# Fitting a minibinder to a helix-turn-helix protein

How can a small helical protein hold on to a surface made largely of charged and polar side chains? Such groups are well served by water, so a binder that covers them has to offer suitable partners in return. Our target, a DNA-binding helix-turn-helix protein, poses this problem at a site where arginine, lysine and glutamine mix with leucine and aromatic rings. The structures and binding effects described here are all computed, and none has been measured.

Target sequence: MPKMTLRALRTNYNLSAKEVADKLNIHQQTLLKYEHDSSKIPMDLLDKLARLYNVEKDFIFLGKKYELNHNLGEV

Starting minibinder, 73 residues: DIIMELDEKLFDSMYDMLTVLLIIAKKTKDPEIKRKAEELIELLEKLFNEPTISESQFEEVVKTFKEIVELAQ

Computed backbone of the complex, before any changes:
């Protein structure tokens, strides 16, 4: 079952980072940080985002954004 | 000095620089390049915790980043 990043889910709904952060009562930079690296996302935040995007957590990619391109570990 | 909100575009640009610097710091054999990269990494991580950045701070970050990338080639 293919996984989607948090950023991909947000952009699929045509939502800005500010709109989502405001809905969840968090700072925009907090959301953006976890969109770049979701490996240590707090479970309560992940739950809220899964409900907001109407997806099960199993569909959400957890990790660093650059890990999706892991065969290109160039400097 | 102009104060800019750390919005998605600006955050992404700074995070891209952070990612490149982490690679440079890990792979470089030159200790001076490693030190410079680690110093800018530390600054970037502090700046991510703030809702705004001044234009002069951002320009300094970009300038320093370009210097490090050039040295690391």
């Amino acid at each position: 079952m293919p996984k989607m990043t948090l950023r991909a889910l947000r952009t699929n709904y045509n939502l800005s980072a500010k709109e989502v952060a405001d809905k969840l009562n968090i700072h925009q930079q907090t959301l953006l940080k976890y969109e770049h690296d979701s490996s240590k996302i707090p479970m309560d935040l992940l739950d809220k985002l899964a409900r907001l995007y109407n997806v099960e957590k199993d569909f959400i990619f957890l990790g660093k954004k650059y890990e999706l391109n892991h065969n290109l570990g160039e400097v | 000095d102009i104060i800019m909100e750390l919005d998605e575009k600006l955050f992404d640009s700074m995070y891209d620089m952070l990612t490149v610097l982490l690679i440079i710091a890990k792979k470089t054999k030159d200790p001076e390049i490693k030190r410079k990269a680690e110093e800018l990494i530390e600054l970037l991580e502090k700046l991510f915790n703030e809702p705004t950045i001044s234009e002069s701070q951002f320009e300094e970050v970009v300038k320093t980043f370009k210097e490090i990338v050039e040295l690391a080639q």

The binder presents E8, F11, D12 and Y15 to the target from its first helix. Each variant is made from the running best, initially this starting design, and compared with it. Swaps always refer to binder residues.

## 1. D7H+D12W

D7, in a loop, only grazes target Q28 and L32. D12, on helix 1, forms a salt bridge with target R7 and a hydrogen bond to target H36.

The variant is predicted to bind much more weakly and is set aside. No reliable binding arrangement emerges. Replacing the charge partner of target R7 with a bulky ring is a plausible cause, though D7H may contribute.

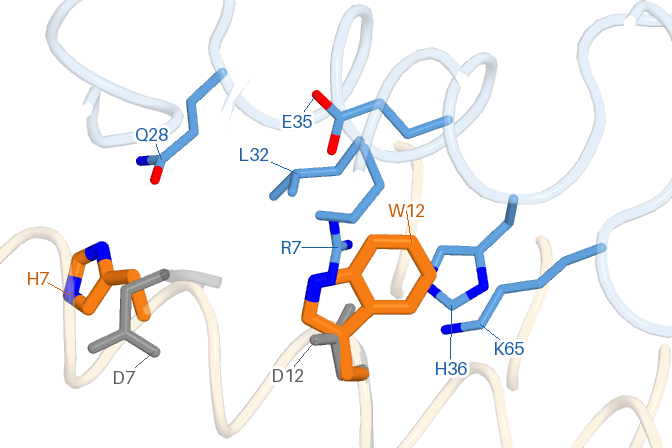
D7H+D12W laid onto the earlier pose near target R7, Q28, L32 and H36, with old side chains gray, new ones orange and target residues blue. Here and below, any dashes link polar atoms that lie close in one sampled model; the text follows the consensus of the predictions, so the two can differ.

## 2. F11Y+Y15F

On helix 1, F11 rests against target Q29, L32, K33 and H36, and Y15 also leans on H36. One ring gains a hydroxyl while the other loses its own.

The modelled interaction gets much weaker, so the starting design stays. Y11 lacks the contact with target K33, F15 adds target Y66, and the E8 backbone gains a hydrogen bond to target Q28. These modest changes do not explain so large a loss.

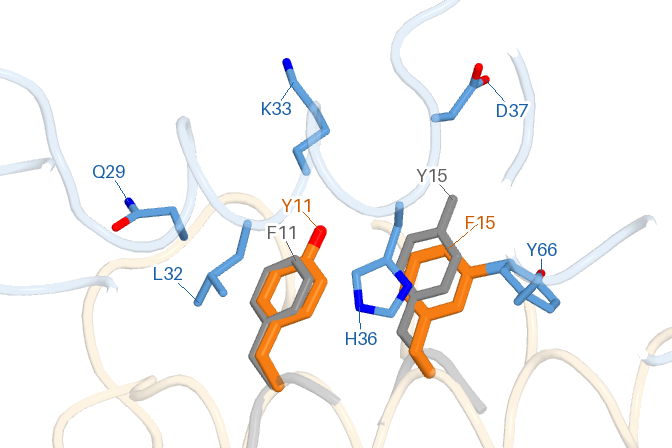
F11Y+Y15F with target Q29, L32, K33, H36 and Y66.

## 3. L43V+K46E

L43 and K46 lie on helix 2, and neither makes lasting contact with the target.

This pair is predicted to strengthen binding, and the variant becomes the running best, carrying both swaps forward. V43 and E46 make no lasting contact either, so the contacts offer no explanation. Trading lysine for glutamate may suit a positively charged site from a distance, but its effect cannot be separated from that of L43V.

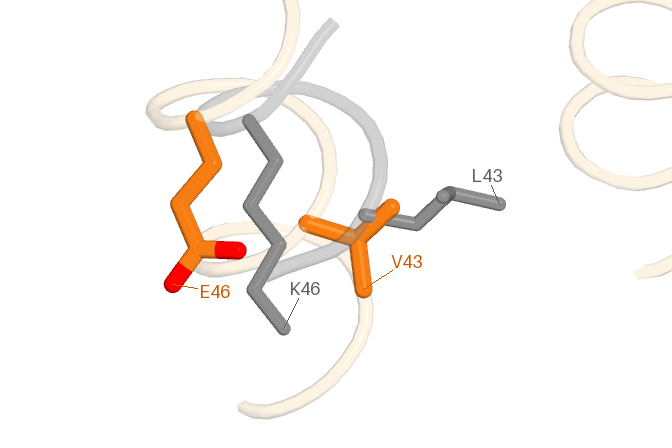
L43V+K46E, with no target residue near enough to be drawn.

## 4. F48Y+E50V

F48, on helix 2, brushes target Q29. E50, in the following loop, hydrogen-bonds to the same glutamine through its backbone.

Predicted binding is worse, and neither swap is kept. Y48 settles against target K33, while V50 only skims Q29. Valine has the same backbone groups as glutamate, so the missing hydrogen bond may reflect a change in how the loop sits.

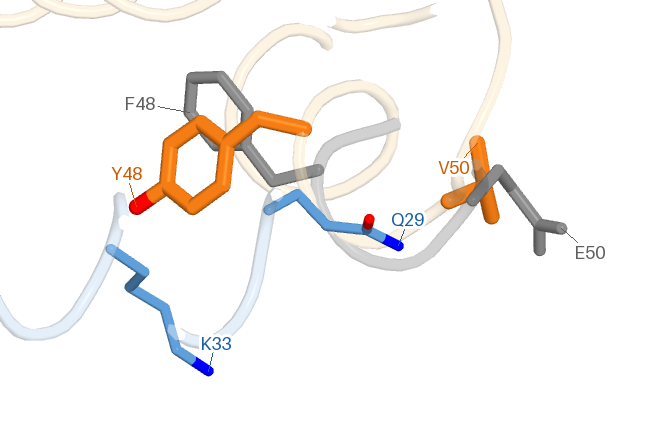
F48Y+E50V beside target Q29 and K33.

## 5. D7K+E8M

D7 lightly touches target Q28 and L32. Its neighbour E8, on helix 1, lies against target R7 and L32 and forms salt bridges with R7 and R10.

The swaps are predicted to weaken binding greatly, and the binder can no longer be placed with confidence. Removing both acids and adding a lysine near the target's arginines probably spoils the charge match.

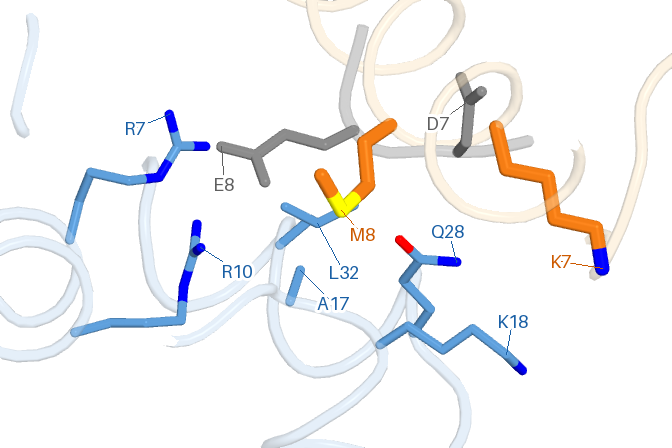
D7K+E8M laid onto the earlier pose, with target R7, R10, Q28 and L32.

## 6. I23R+E50D

I23, on helix 1, has no persistent partner at this stage. E50 makes its backbone hydrogen bond to target Q29.

The variant is predicted to bind far worse. Neither new residue keeps contact with the target. Binder N49 also loses its backbone hydrogen bond to target Q29, and binder T19 leaves target Y66. Aspartate preserves the charge at position 50, so altered loop geometry or the added arginine is a likelier cause.

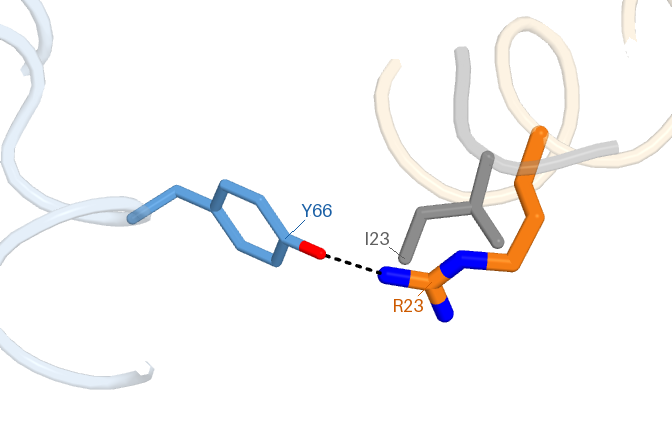
I23R with target Y66.

## 7. F11A+E50T

F11 spreads its ring across target Q29, L32, K33 and H36, while the E50 backbone bonds to Q29.

Here the modelled interaction becomes far weaker, with no dependable pose. Alanine's methyl group cannot cover the surface that the ring did, which probably matters, although the loop changes too.

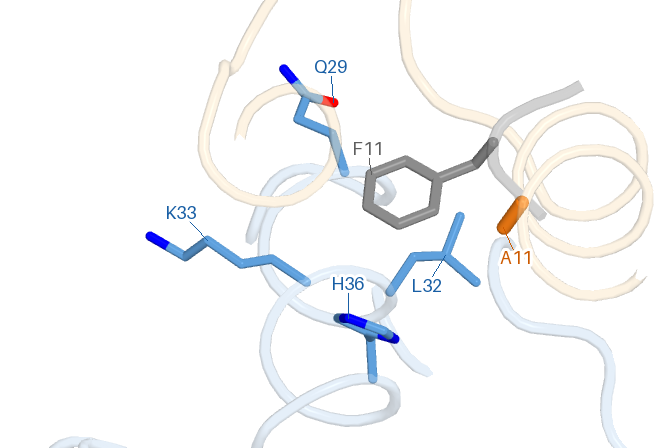
F11A among target Q29, L32, K33 and H36.

## 8. E8M+F48Y

E8 pairs with target R7 and R10, whereas F48 makes only glancing contact with target Q29.

Much weaker binding is predicted, and the binder's placement is uncertain. D7 is intact this time, and F48Y was compatible with a defined pose in variant 4. Suspicion therefore falls on methionine, which offers a long side chain but no charge for the arginines.

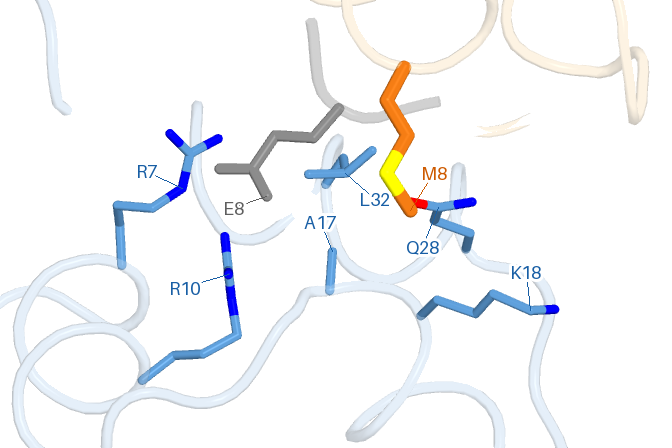
E8M laid onto the earlier pose near target R7, R10, A17 and L32.

## 9. F11N+F48L

Both swaps remove aromatic rings: F11 from the target patch around L32 and H36, and F48 from the fringe of target Q29.

The variant is predicted to bind much more weakly. The binder shifts, N11 retains only target L32, and L48 still just brushes Q29. The backbone hydrogen bonds from binder N49 and E50 to target Q29 disappear. As in variant 7, a small side chain at position 11 seems a poor substitute for a ring.

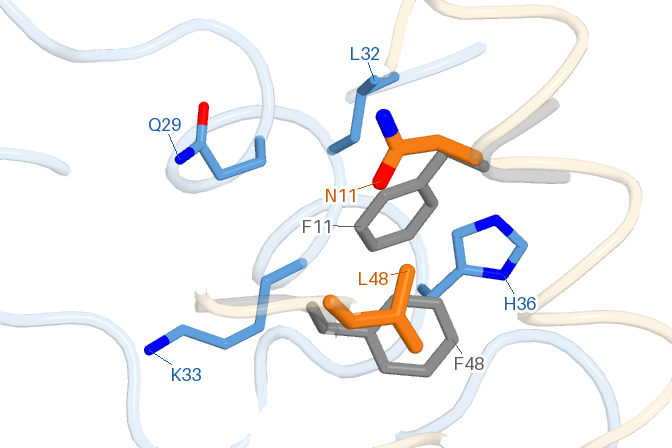
F11N+F48L with target Q29, L32, K33 and H36.

## 10. Y15E+E50S

Y15 rests on target H36, and E50 reaches target Q29 with its backbone.

The modelled interaction gets weaker. In a shifted pose, E15 hydrogen-bonds to target H36 and forms a salt bridge with target K65, while S50 has no steady partner. Binder L6 and E8 gain contacts, but F11 comes away from target Q29, K33 and H36. The new polar bonds apparently fail to repay what is lost.

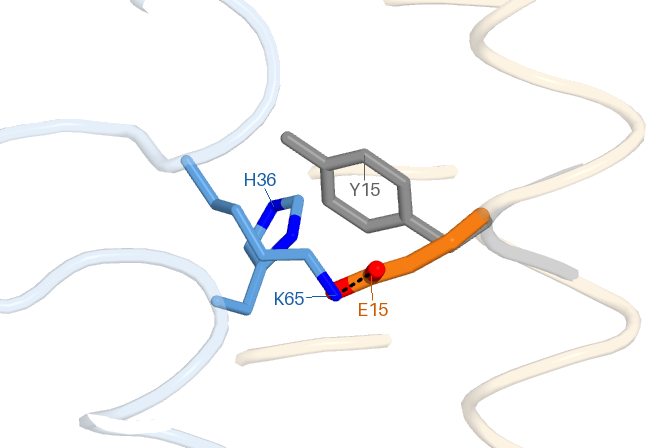
Y15E with target H36 and K65, the old binder laid onto the new pose.

## 11. E8V+E50F

Hydrophobic residues replace E8, the partner of target R7 and R10, and E50, whose backbone bonds to target Q29.

This is predicted to weaken binding sharply, and no trustworthy complex results. Valine is short and uncharged, so the loss again fits a need for an acid at position 8, though E50F may add to it.

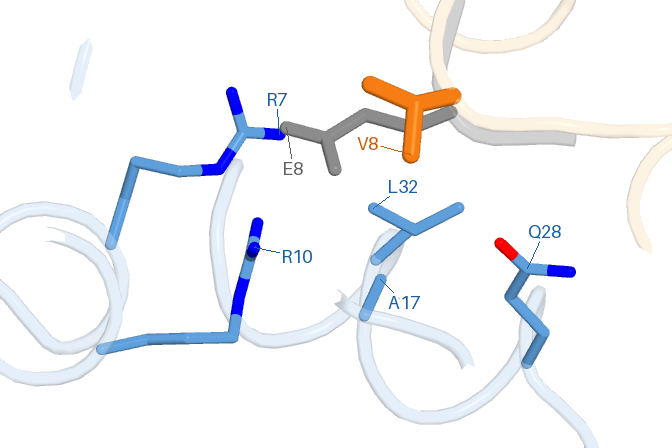
E8V laid onto the earlier pose beside target R7, R10, A17 and L32.

## 12. F11Y+Y15F

The swaps of variant 2 return, now alongside V43 and E46. Beforehand, both rings touch target H36, and F11 also meets target Q29, L32 and K33.

Once more, predicted binding is far worse. Both rings keep their partners, but binder N49 and E50 lose their backbone hydrogen bonds to target Q29. That loss is not seen in variant 2, so the contacts supply no shared explanation.

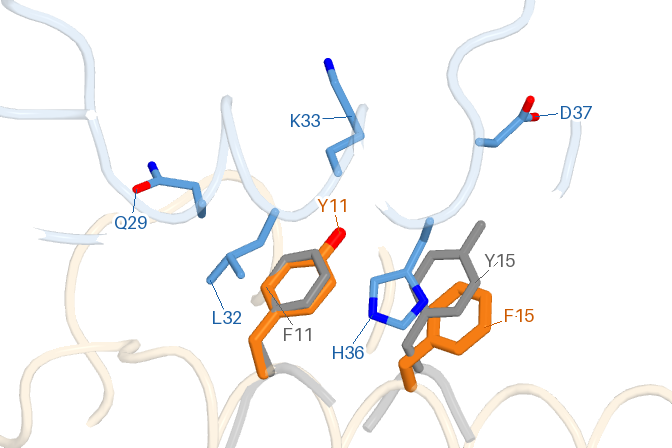
F11Y+Y15F near target Q29, L32, K33, H36 and D37.

## 13. E8G+N49Y

E8 bridges target R7 and R10. N49, on helix 2, hydrogen-bonds through its backbone to target Q29.

The modelled interaction gets much weaker, leaving no convincing pose. Glycine removes the charge and may also loosen the helix. Methionine, valine and glycine at position 8 have now given the same result beside different companion swaps, which suggests that the glutamate is an anchor.

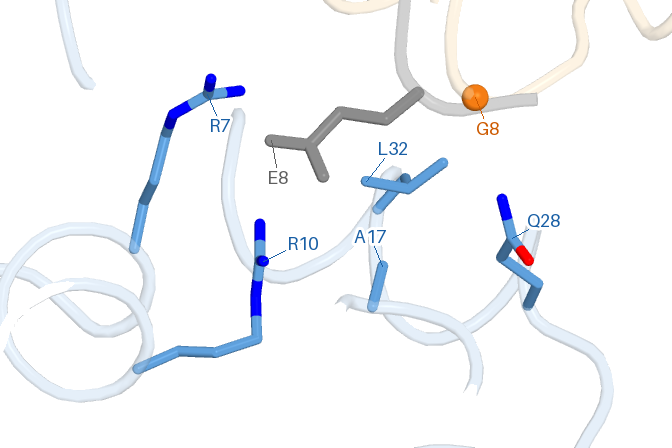
E8G with target R7, R10, A17, Q28 and L32.

## 14. F11Y+L47A

F11 contacts target Q29, L32, K33 and H36. L47, on helix 2, has no regular contact with the target.

The variant is predicted to bind more tightly and becomes the running best, adding both swaps to L43V+K46E. The binder shifts so that Y11 lies against target L32, H36 and K65 and hydrogen-bonds to H36, while A47 has no steady partner. Binder L6 meets target Q29, and E8 touches target A17 and bonds to its backbone. In exchange, D12 loses its hydrogen bond to target H36, T19 leaves target Y66, and N49 loses its bond to target Q29.

The new bond from Y11 may help, but F11Y fared badly with Y15F. Its value may depend on keeping Y15, or on the smaller A47 letting the helices settle differently.

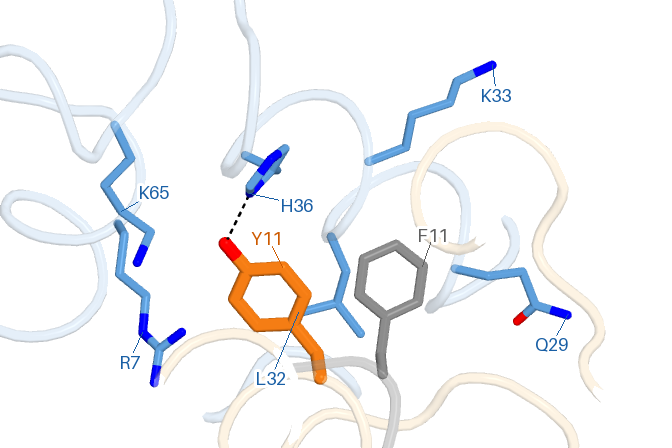
F11Y with target L32, K33, H36 and K65.

## 15. E42K+E50S

In the new running best, neither E42 on helix 2 nor E50 in the loop keeps contact with the target.

The pair is predicted to weaken binding greatly. The pose moves, S50 grazes target Q29, and binder E5 and D12 gain hydrogen bonds to target Q28 and H36, respectively. However, L6 leaves target Q29, E8 loses its bond to target A17, and Y11 loses its bond to target H36. A less negative binder may be a poorer match for this basic site.

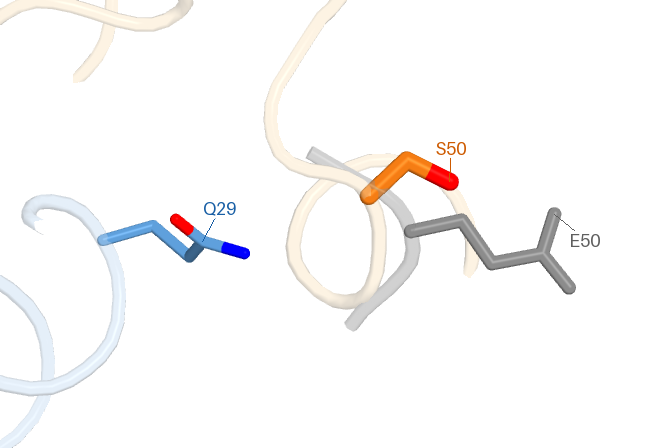
E50S with target Q29, the old binder laid onto the new pose.

## 16. T19V+E50S

T19, on helix 1, now sits against target L72, while E50 has no lasting partner.

The variant is predicted to bind far worse. V19 moves to target Y66 and S50 brushes target Q29. Although the shifted binder gains some contacts, L6, E8 and Y11 suffer the same losses as in variant 15. E50S is common to both, hinting that this loop influences the pose indirectly.

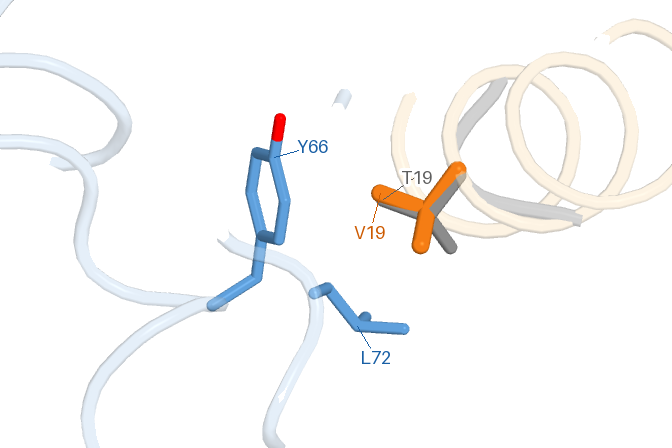
T19V with target Y66 and L72, the old binder laid onto the new pose.

## 17. T19V+T64V

T19 touches target L72, and T64, on helix 3, has no stable target contact. Each swap replaces a hydroxyl with a methyl group.

The modelled interaction gets weaker, and the running best stands. V19 again meets target Y66 in a shifted pose, and binder D12 and K26 gain hydrogen bonds. The same L6, E8 and Y11 interactions vanish, now without E50S. Valine at position 19 may favor a less suitable alignment, though it is never tested alone.

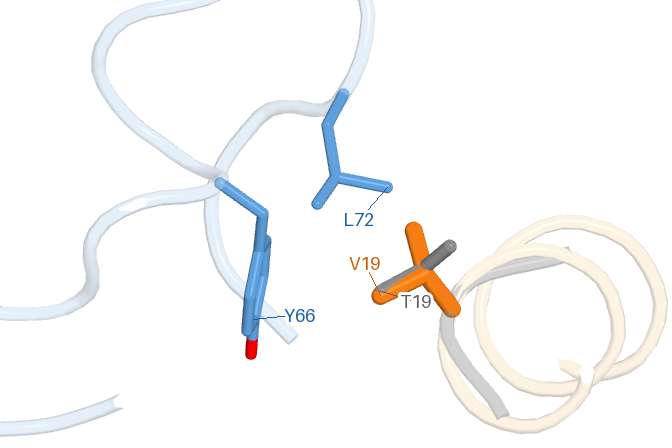
T19V beside target Y66 and L72, with the old binder laid onto the new pose.

## What this target wants from a binder

The overall best is variant 14, which carries F11Y+L43V+K46E+L47A. It is predicted to bind far better than the starting design, and its interface is modelled with confidence.

Final sequence: DIIMELDEKLYDSMYDMLTVLLIIAKKTKDPEIKRKAEELIEVLEEAFNEPTISESQFEEVVKTFKEIVELAQ

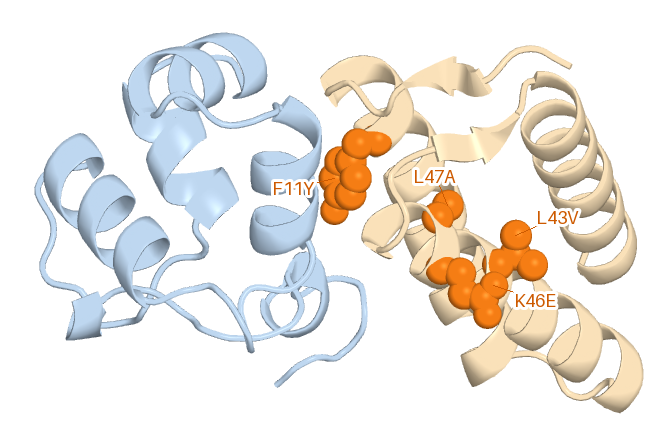
The whole final complex, with the target pale blue, the binder pale orange and side chains that differ from the start as orange spheres.

The predictions favor acids facing the target's arginines: E8 for target R7 and R10, and D12 for R7. They also favor aromatic rings at binder positions 11 and 15. Y11 covers target L32, H36 and K65 and hydrogen-bonds to H36, while Y15 lies against H36, K65 and Y66.

Further along helix 1, L18, T19, L22 and I23 offer a largely nonpolar face to target Y66 and L72, and K26 bonds to the L72 backbone. From helix 2, E45 pairs with target K64 and joins F48 against target H36. Binder L6 and P51 contact target Q29. Many of these supporting positions are never varied, so their preferences remain open.

The predictions argue against removing the acids at positions 8 and 12, shrinking the ring at 11, or combining F11Y with Y15F. Every variant that replaces Y15, T19, F48 or E50 is also predicted to bind worse. Because all swaps come in pairs, these lessons about single positions are inferences, firmest where different combinations agree.